# Fitting a nanobody to the helices of a heme-binding protein

A helical surface that mixes charged and greasy side chains poses an awkward chemical problem. A binder has to cover the hydrocarbon while leaving each charge either in water or beside a suitable partner. Here that surface belongs to a GlcG/HbpS family heme-binding protein from Pseudomonadota, and the binder is a nanobody. Nothing here is measured: all structures and effects on binding are computational predictions.

The target sequence: MTLELASQLASQAIATCTAAGFNVSVVVDDRAGQERVASRSDMAGPHTLVAAREKAYTSASSRVSTQALGERSRAPGGPAYLTYIPGFLLLGGGVPVNAGGEVIGAIGVAGAPSGLQDERCALTAIELLKDKISPGNSH

The starting nanobody: DVQLQASGGGSVQAGGSLRLSCVASQNLSDFFVMGWYRQVPGSQRERVALIANGATKYAGSVEGRFTISRDNAKNSIYLQMNNLKPEDSAVYYCRALTRNTYWGQGTQVTVSS

Folding the sequences together gives this model.
Amino acid sequence: MTLELASQLASQAIATCTAAGFNVSVVVDDRAGQERVASRSDMAGPHTLVAAREKAYTSASSRVSTQALGERSRAPGGPAYLTYIPGFLLLGGGVPVNAGGEVIGAIGVAGAPSGLQDERCALTAIELLKDKISPGNSH
Amino acid sequence: DVQLQASGGGSVQAGGSLRLSCVASQNLSDFFVMGWYRQVPGSQRERVALIANGATKYAGSVEGRFTISRDNAKNSIYLQMNNLKPEDSAVYYCRALTRNTYWGQGTQVTVSS
């Protein structure tokens, strides 16, 4: 996860959410869960930046979307303890970024009316930048 | 279950135009990204054009000649292909992305010199 790619992902996720009428914050982490970019759109609430950081950190650490992880943690017999890990947030909007089958980092989005709408902005940004994430592979 | 039906392929001389259509079985608002891909036998599918929330992206080889659009009322996306070249000959597929990926059946485009 380079700074250039992280910046493009954050900008695209904000643009996607803005086009849908949502004011969000976006954070992009590297594979080690270390922040490369933090961006808050002009009208995004103050809580959104912290939430986006926690979603990115959670997804980078688990290599799973925060939506899926939240569903698993609430399921009978699931890993409910994940809610106690400091810096984790099991709300939709955190998504791992894959290049060639490897997780290279994660993106977290917060500020849409639902975690699924946050996640949609992240997934849309990843898809629109897929050729930058995996150069020479136009899938 | 999502179904995508692509149509509008055919044979045309170089410099000609074609319009591809892809009809979805549900509202286009459910899809994060839709687009057109093409494949020549023996090669991988190539991204041609994408559309998402007023954003569009094109492969460099088709930019300025092809235009992707959507009509939410008809649950359809289109690919307007102008100034067609023999190298545009391929099977064209439409794709829709949610948390899952859905592909339509292909429509053949053949451009003769």
């Amino acid at each position: 996860m380079t700074l250039e790619l992280a910046s493009q992902l954050a900008s695209q996720a904000i643009a996607t959410c803005t086009a849908a009428g949502f004011n969000v914050s976006v954070v992009v982490d590297d594979r080690a869960g270390q922040e490369r970019v933090a961006s808050r759109s002009d009208m995004a609430g103050p809580h959104t930046l912290v939430a986006a950081r926690e979603k990115a950190y959670t997804s980078a650490s688990s290599r799973v979307s925060t939506q899926a992880l939240g569903e698993r943690s609430r399921a009978p017999g699931g890993p409910a303890y994940l809610t106690y890990i400091p810096g984790f947030l099991l709300l939709g909007g955190g998504v791992p970024v894959n290049a060639g089958g490897e997780v290279i980092g994660a993106i977290g989005v917060a500020g849409a009316p639902s975690g699924l709408q946050d996640e949609r902005c992240a997934l849309t940004a990843i898809e629109l930048l897929k050729d930058k994430i995996s150069p020479g592979n136009s899938h | 279950d999502v179904q995508l039906q692509a149509s509008g392929g055919g044979s045309v001389q170089a410099g000609g135009s074609l319009r591809l259509s892809c009809v979805a079985s549900q509202n286009l608002s459910d899809f994060f990204v839709m687009g057109w891909y093409r494949q020549v036998p023996g090669s991988q599918r190539e991204r041609v054009a994408l559309i998402a929330n007023g954003a569009t992206k094109y492969a460099g080889s088709v930019e300025g000649r092809f235009t992707i659009s959507r009509d939410n009322a008809k649950n359809s996306i289109y690919l307007q292909m102008n100034n067609l070249k023999p190298e545009d000959s391929a099977v064209y597929y439409c794709r829709a992305l949610t948390r899952n990926t859905y592909w339509g059946q292909g429509t053949q485009v053949t451009v003769s010199s």

Numbering runs sequentially along each chain, without an antibody scheme. Every replacement is in the nanobody, and each mutant is built from and compared with the incumbent, the best design so far.

## Phenylalanine 32 to proline, leucine 97 to arginine, arginine 99 to asparagine

What happens when CDR1 and CDR3 change together? Phe32 rests against the target's Arg120 and Leu123, Leu97 against its Glu127, and Arg99 forms a salt bridge with its Glu119.

Computed binding goes down sharply, and no reliable pose emerges. Losing an aromatic ring or a charge pair could each be responsible.

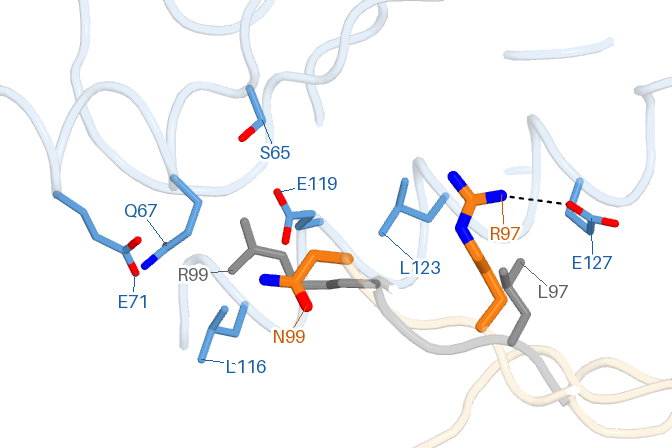
Arginine 99 to asparagine and leucine 97 to arginine near target Glu119 and Glu127, with old side chains gray, new ones orange and target residues blue. Throughout, dashed lines are the polar contacts of just the one model drawn; the text goes by what most predictions agree on, which may be fewer bonds.

## Phenylalanine 31 to tyrosine, arginine 95 to aspartate

How does a hydroxyl combine with a charge reversal? Phe31 hydrogen-bonds through its backbone to the target's Arg120, and Arg95 pairs with the target's Glu127.

The mutant is predicted to bind far more weakly, with no dependable placement. Aspartate may repel Glu127, though the tyrosine could contribute too.

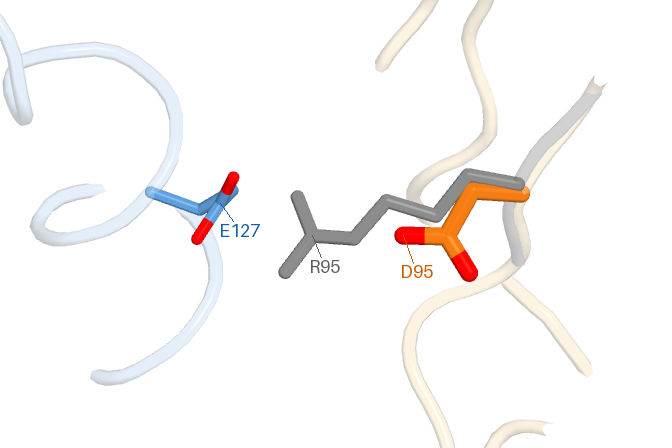
Arginine 95 to aspartate beside target Glu127, overlaid on the earlier design's pose.

## Leucine 50 to methionine, leucine 97 to lysine

Do longer, more flexible side chains suit these spots? Leu50 in CDR2 touches the target's Leu128, and Leu97 its Glu127.

The pair is predicted to impair binding. Met50 reaches both target residues, while Lys97 lies against Glu127 without a salt bridge. CDR1 loses its hold on the target's Arg120, and Phe31 now meets target Thr16, Ala20 and Phe22, apparently a poor trade.

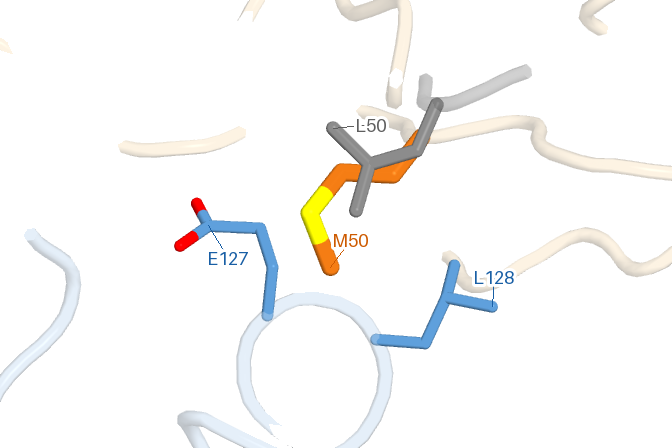
Leucine 50 to methionine with target Glu127 and Leu128.

## Arginine 99 to glutamate

What does flipping a single charge do? Arg99 is the salt-bridge partner of the target's Glu119.

Computed binding drops steeply, and the pose becomes uncertain. The likely cause is that an attraction has become a repulsion between two carboxylates.

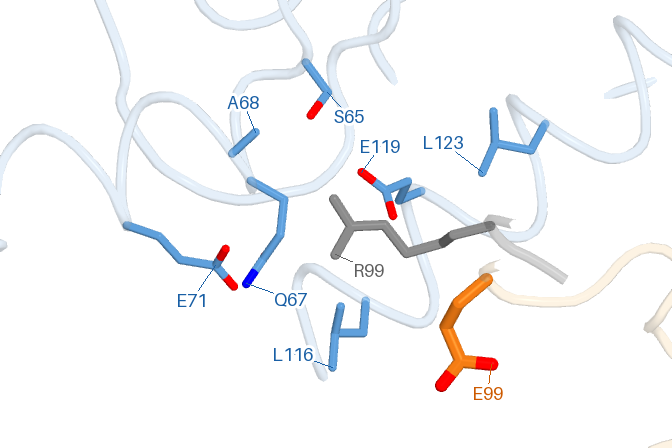
Arginine 99 to glutamate near target Leu116, Glu119 and Leu123, overlaid on the earlier design's pose.

## Phenylalanine 32 to tyrosine, glycine 54 to alanine

Is there room for an extra hydroxyl and methyl? Phe32 covers the target's Arg120 and Leu123, while Gly54 has no consistent partner.

These replacements are predicted to improve binding, and the mutant becomes the incumbent. Tyr32 keeps the ring's contacts, and Ala54 reaches the target's Ala15. In the nanobody framework, Gln44 meets target His139, while Arg47 touches target Lys130 and makes a backbone hydrogen bond with target Ser138. The broader footprint may explain the gain, but neither replacement can claim it alone.

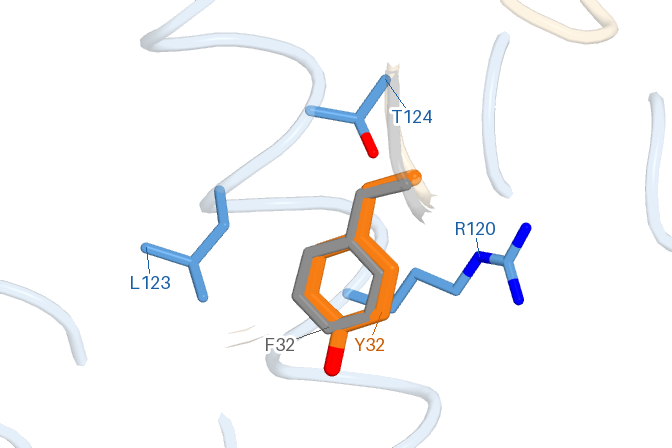
Phenylalanine 32 to tyrosine with target Arg120, Leu123 and Thr124.

## Arginine 99 to asparagine

Can a neutral amide stand in for Arg99, which pairs with the target's Glu119?

This replacement is predicted to impair binding severely, leaving no trustworthy pose. Merely avoiding repulsion seems insufficient, as asparagine lacks both arginine's charge and its reach.

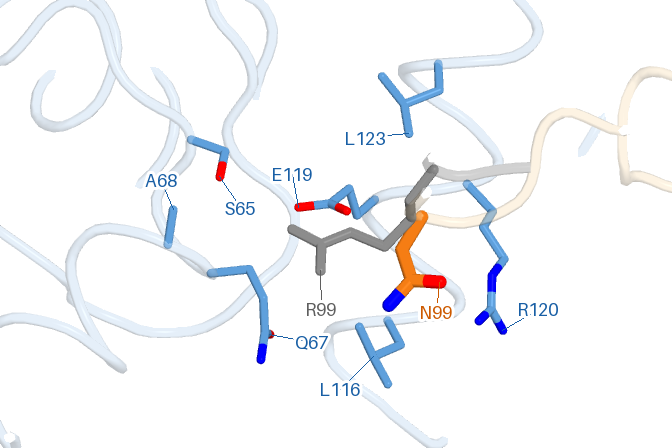
Arginine 99 to asparagine near target Glu119, Arg120 and Leu123.

## Alanine 52 to serine

What does one added oxygen do at Ala52, which sits against the target's Leu128?

Computed binding goes up, and Ser52 joins the incumbent. It still touches Leu128, while the neighboring Asn53 gains a hydrogen bond to the backbone of the target's Thr16. The benefit may be indirect, with serine settling CDR2 into a better position.

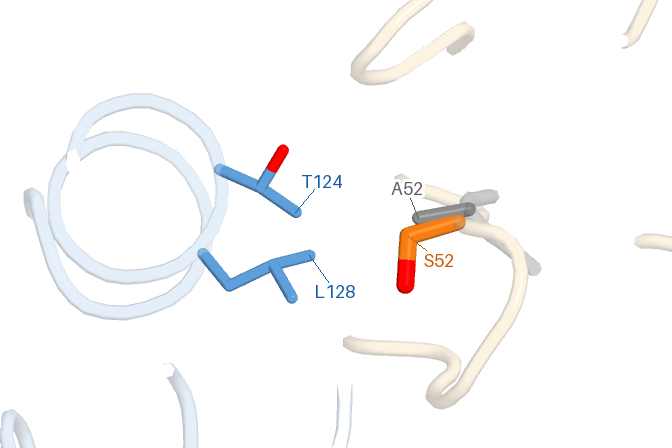
Alanine 52 to serine with target Thr124 and Leu128.

## Tyrosine 32 to leucine, serine 52 to glycine, leucine 97 to glutamine

How does the interface respond to changes in all three loops? Tyr32 contacts the target's Arg120 and Leu123, Ser52 its Leu128, and Leu97 its Glu127.

Much weaker binding is predicted. Leu32 and Gln97 keep the same partners and Asn53 gains contact with target Thr16, but Gly52 only grazes Leu128. Thinner packing at 32 and 52 is a plausible cause.

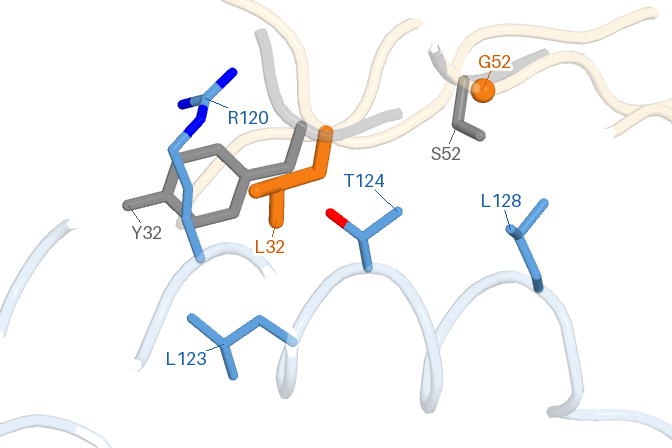
Tyrosine 32 to leucine and serine 52 to glycine with target Arg120, Leu123 and Leu128.

## Tyrosine 32 to glutamate

Tyr32 lies across the target's Arg120 and Leu123, so how does an acid compare?

Computed binding falls a long way. Glu32 does form a salt bridge with Arg120, but it gives up Leu123, and Phe31 loses its backbone hydrogen bond to Arg120. An exposed charge pair, competing with water, apparently cannot repay those losses.

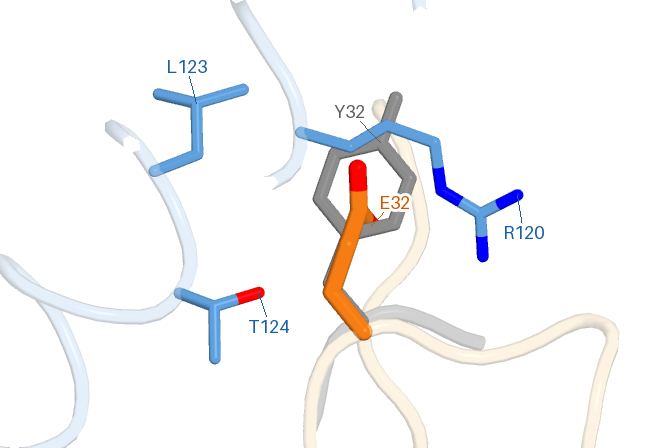
Tyrosine 32 to glutamate with target Arg120, Leu123 and Thr124.

## Asparagine 53 to leucine, lysine 57 to isoleucine, leucine 97 to arginine

What about a greasier CDR2 and a more positive CDR3? Asn53 bonds to the target's Thr16 backbone, Lys57 leans on its Leu128, and Leu97 on its Glu127.

The mutant is predicted to bind more weakly. Leu53 exchanges the hydrogen bond for contact with target Ala19 and Ala20, Ile57 stays on Leu128, and Arg97 forms a salt bridge with Glu127. The lost hydrogen bond may outweigh these additions.

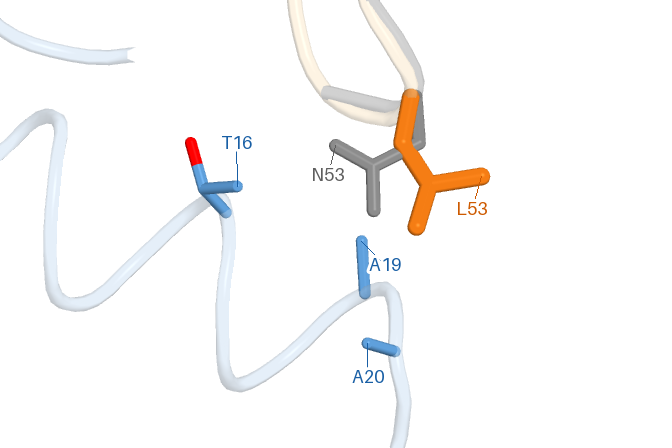
Asparagine 53 to leucine with target Thr16, Ala19 and Ala20.

## Tyrosine 32 to asparagine, alanine 54 to leucine, arginine 99 to tyrosine

What follows from redistributing bulk? Tyr32 touches the target's Arg120 and Leu123, Ala54 meets its Ala15, and Arg99 pairs with its Glu119.

The set is predicted to impair binding greatly, and the nanobody cannot be placed reliably. Positions 32 and 99 have each proved sensitive alone, so this says little about Leu54.

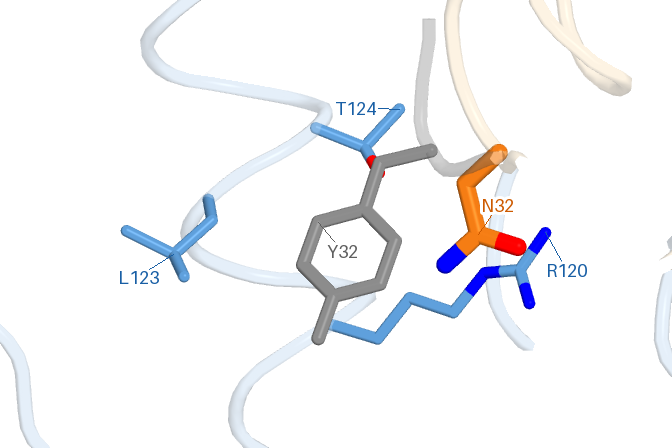
Tyrosine 32 to asparagine near target Arg120 and Leu123, overlaid on the earlier design's pose.

## Serine 29 to glutamate, lysine 57 to arginine, leucine 97 to phenylalanine

How do larger side chains fare here? Ser29 makes a backbone hydrogen bond to the target's Arg120, while Lys57 touches its Leu128 and Leu97 its Glu127.

Tighter binding is predicted, and all three replacements enter the incumbent. Glu29 and Phe97 preserve the earlier contacts. Arg57 still lies on Leu128, but also hydrogen-bonds to its backbone and forms a salt bridge with the target's Asp131. Arginine's broad guanidinium group can serve several partners, making it the likeliest contributor, though it is not tested alone.

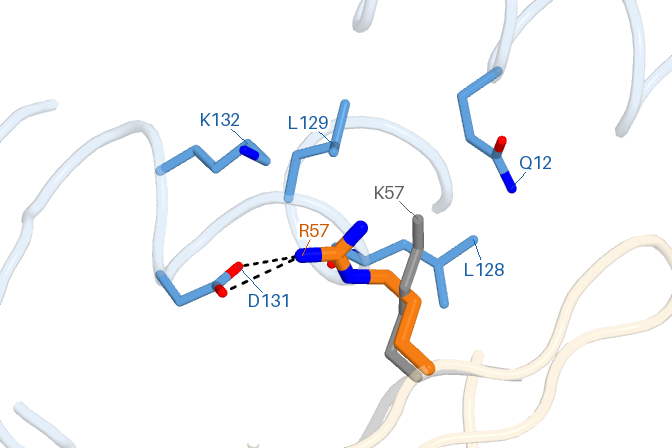
Lysine 57 to arginine with target Leu128, Asp131 and Lys132.

## Phenylalanine 97 to asparagine, arginine 99 to methionine

What does CDR3 do with an amide and a long, neutral chain? Phe97 rests on the target's Glu127, and Arg99 pairs with its Glu119.

Computed binding goes down. Asn97 remains against Glu127, while Met99 trades the salt bridge for contact with target Leu123. That greasy contact may be why a pose survives without Arg99.

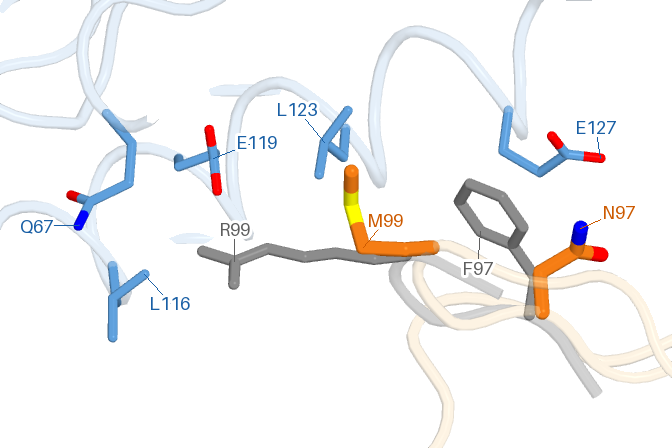
Arginine 99 to methionine and phenylalanine 97 to asparagine with target Glu119, Leu123 and Glu127.

## Serine 52 to threonine, asparagine 53 to histidine, phenylalanine 97 to isoleucine

How do branched side chains and an imidazole fit? Ser52 touches the target's Leu128, Asn53 bonds to its Thr16 backbone, and Phe97 covers its Glu127.

The mutant is predicted to bind much more weakly. Thr52 adds contact with target Thr124, His53 bonds to target Arg120 instead of Thr16, and Ile97 stays on Glu127, whose backbone gains a bond from Arg47. Meanwhile, Val33 and Arg57 no longer rest on Leu128, and Ala54 leaves target Ala15. Extra bulk in CDR2 may have shifted the fit.

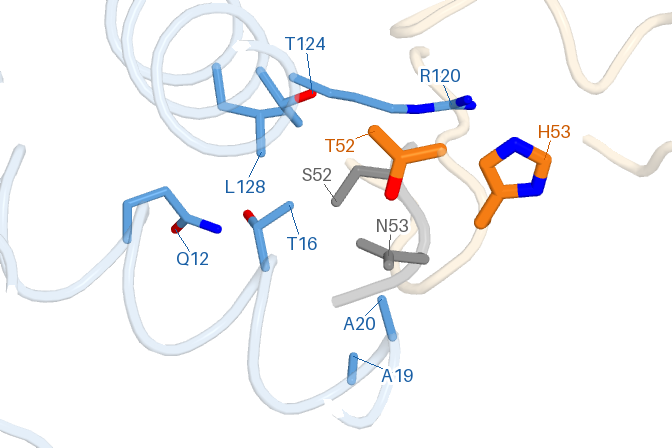
Serine 52 to threonine and asparagine 53 to histidine with target Thr16, Arg120, Thr124 and Leu128.

## Phenylalanine 31 to serine, leucine 50 to valine, alanine 55 to phenylalanine

What if a ring moves from CDR1 to CDR2 while a leucine shrinks? Phe31's backbone bonds to the target's Arg120, Leu50 touches its Leu128, and Ala55 only brushes its Gln12 and Leu128.

The combination is predicted to impair binding. Ser31 retains the backbone bond, Phe55 reaches target Ala15 and Leu128, and Arg47 bonds to the target backbone at Glu127 and Leu128. However, Val50 hardly reaches Leu128, Asn53 loses target Thr16, and Ala54 loses Ala15. The new ring may displace its neighbors.

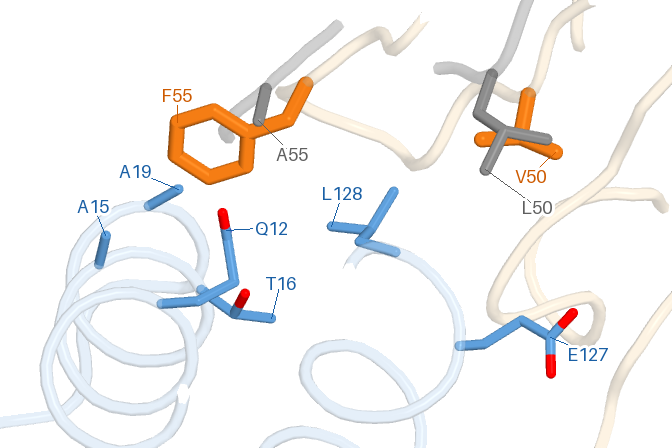
Alanine 55 to phenylalanine and leucine 50 to valine with target Ala15, Thr16 and Leu128.

## Arginine 95 to serine

How much does Arg95's salt bridge with the target's Glu127 contribute?

Computed binding is essentially unchanged, and the incumbent keeps its arginine. Ser95 has no lasting target contact, so the bridge appears dispensable. The earlier loss with aspartate may therefore reflect repulsion or the accompanying Tyr31.

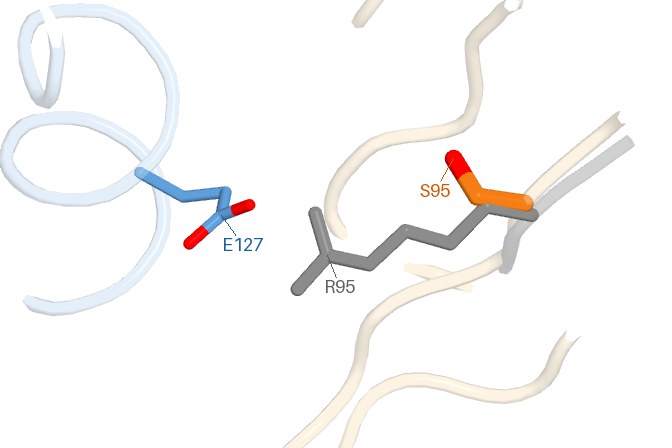
Arginine 95 to serine beside target Glu127.

## What this target asks of a binder

The best design carries Glu29, Tyr32, Ser52, Ala54, Arg57 and Phe97. It has a confidently modelled interface and is predicted to bind far more tightly than the starting nanobody.

Its sequence: DVQLQASGGGSVQAGGSLRLSCVASQNLEDFYVMGWYRQVPGSQRERVALISNAATRYAGSVEGRFTISRDNAKNSIYLQMNNLKPEDSAVYYCRAFTRNTYWGQGTQVTVSS

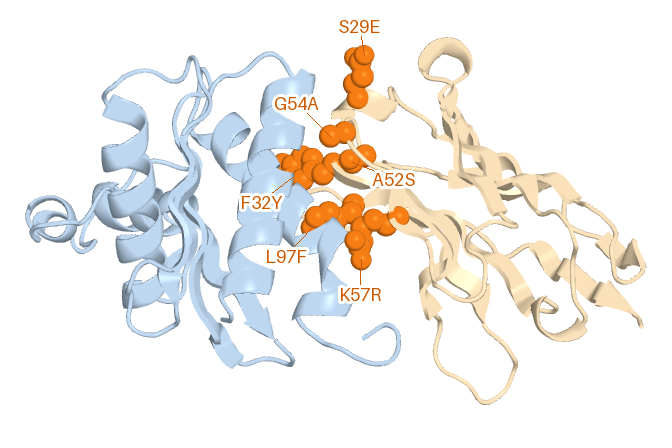
The final complex, with the target pale blue, the nanobody pale orange and side chains that differ from the start as orange spheres.

In CDR1, the predictions favor an aromatic ring at 32 across the target's Arg120 and Leu123, with backbone hydrogen bonds from 29 and 31 to Arg120. In CDR3, they favor arginine at 99 opposite target Glu119. Phenylalanine at 97 suits the packing against target Glu127, though its own contribution is unresolved, and Arg95 appears optional.

Around the target's Leu128, they favor valine at 33, leucine at 50, a small serine at 52 and arginine at 57, which reaches target Asp131 along with framework Arg47. Asparagine at 53 and alanine at 54 connect CDR2 to target Thr16 and Ala15. Of these CDR2 preferences, only serine is tested alone.

The predictions argue against an acid at 32 or 99 and a short amide at 99, and more tentatively against an acid at 95 or added bulk at 52, 53 and 55. They also discourage buying a new salt bridge at the expense of existing packing and backbone hydrogen bonds.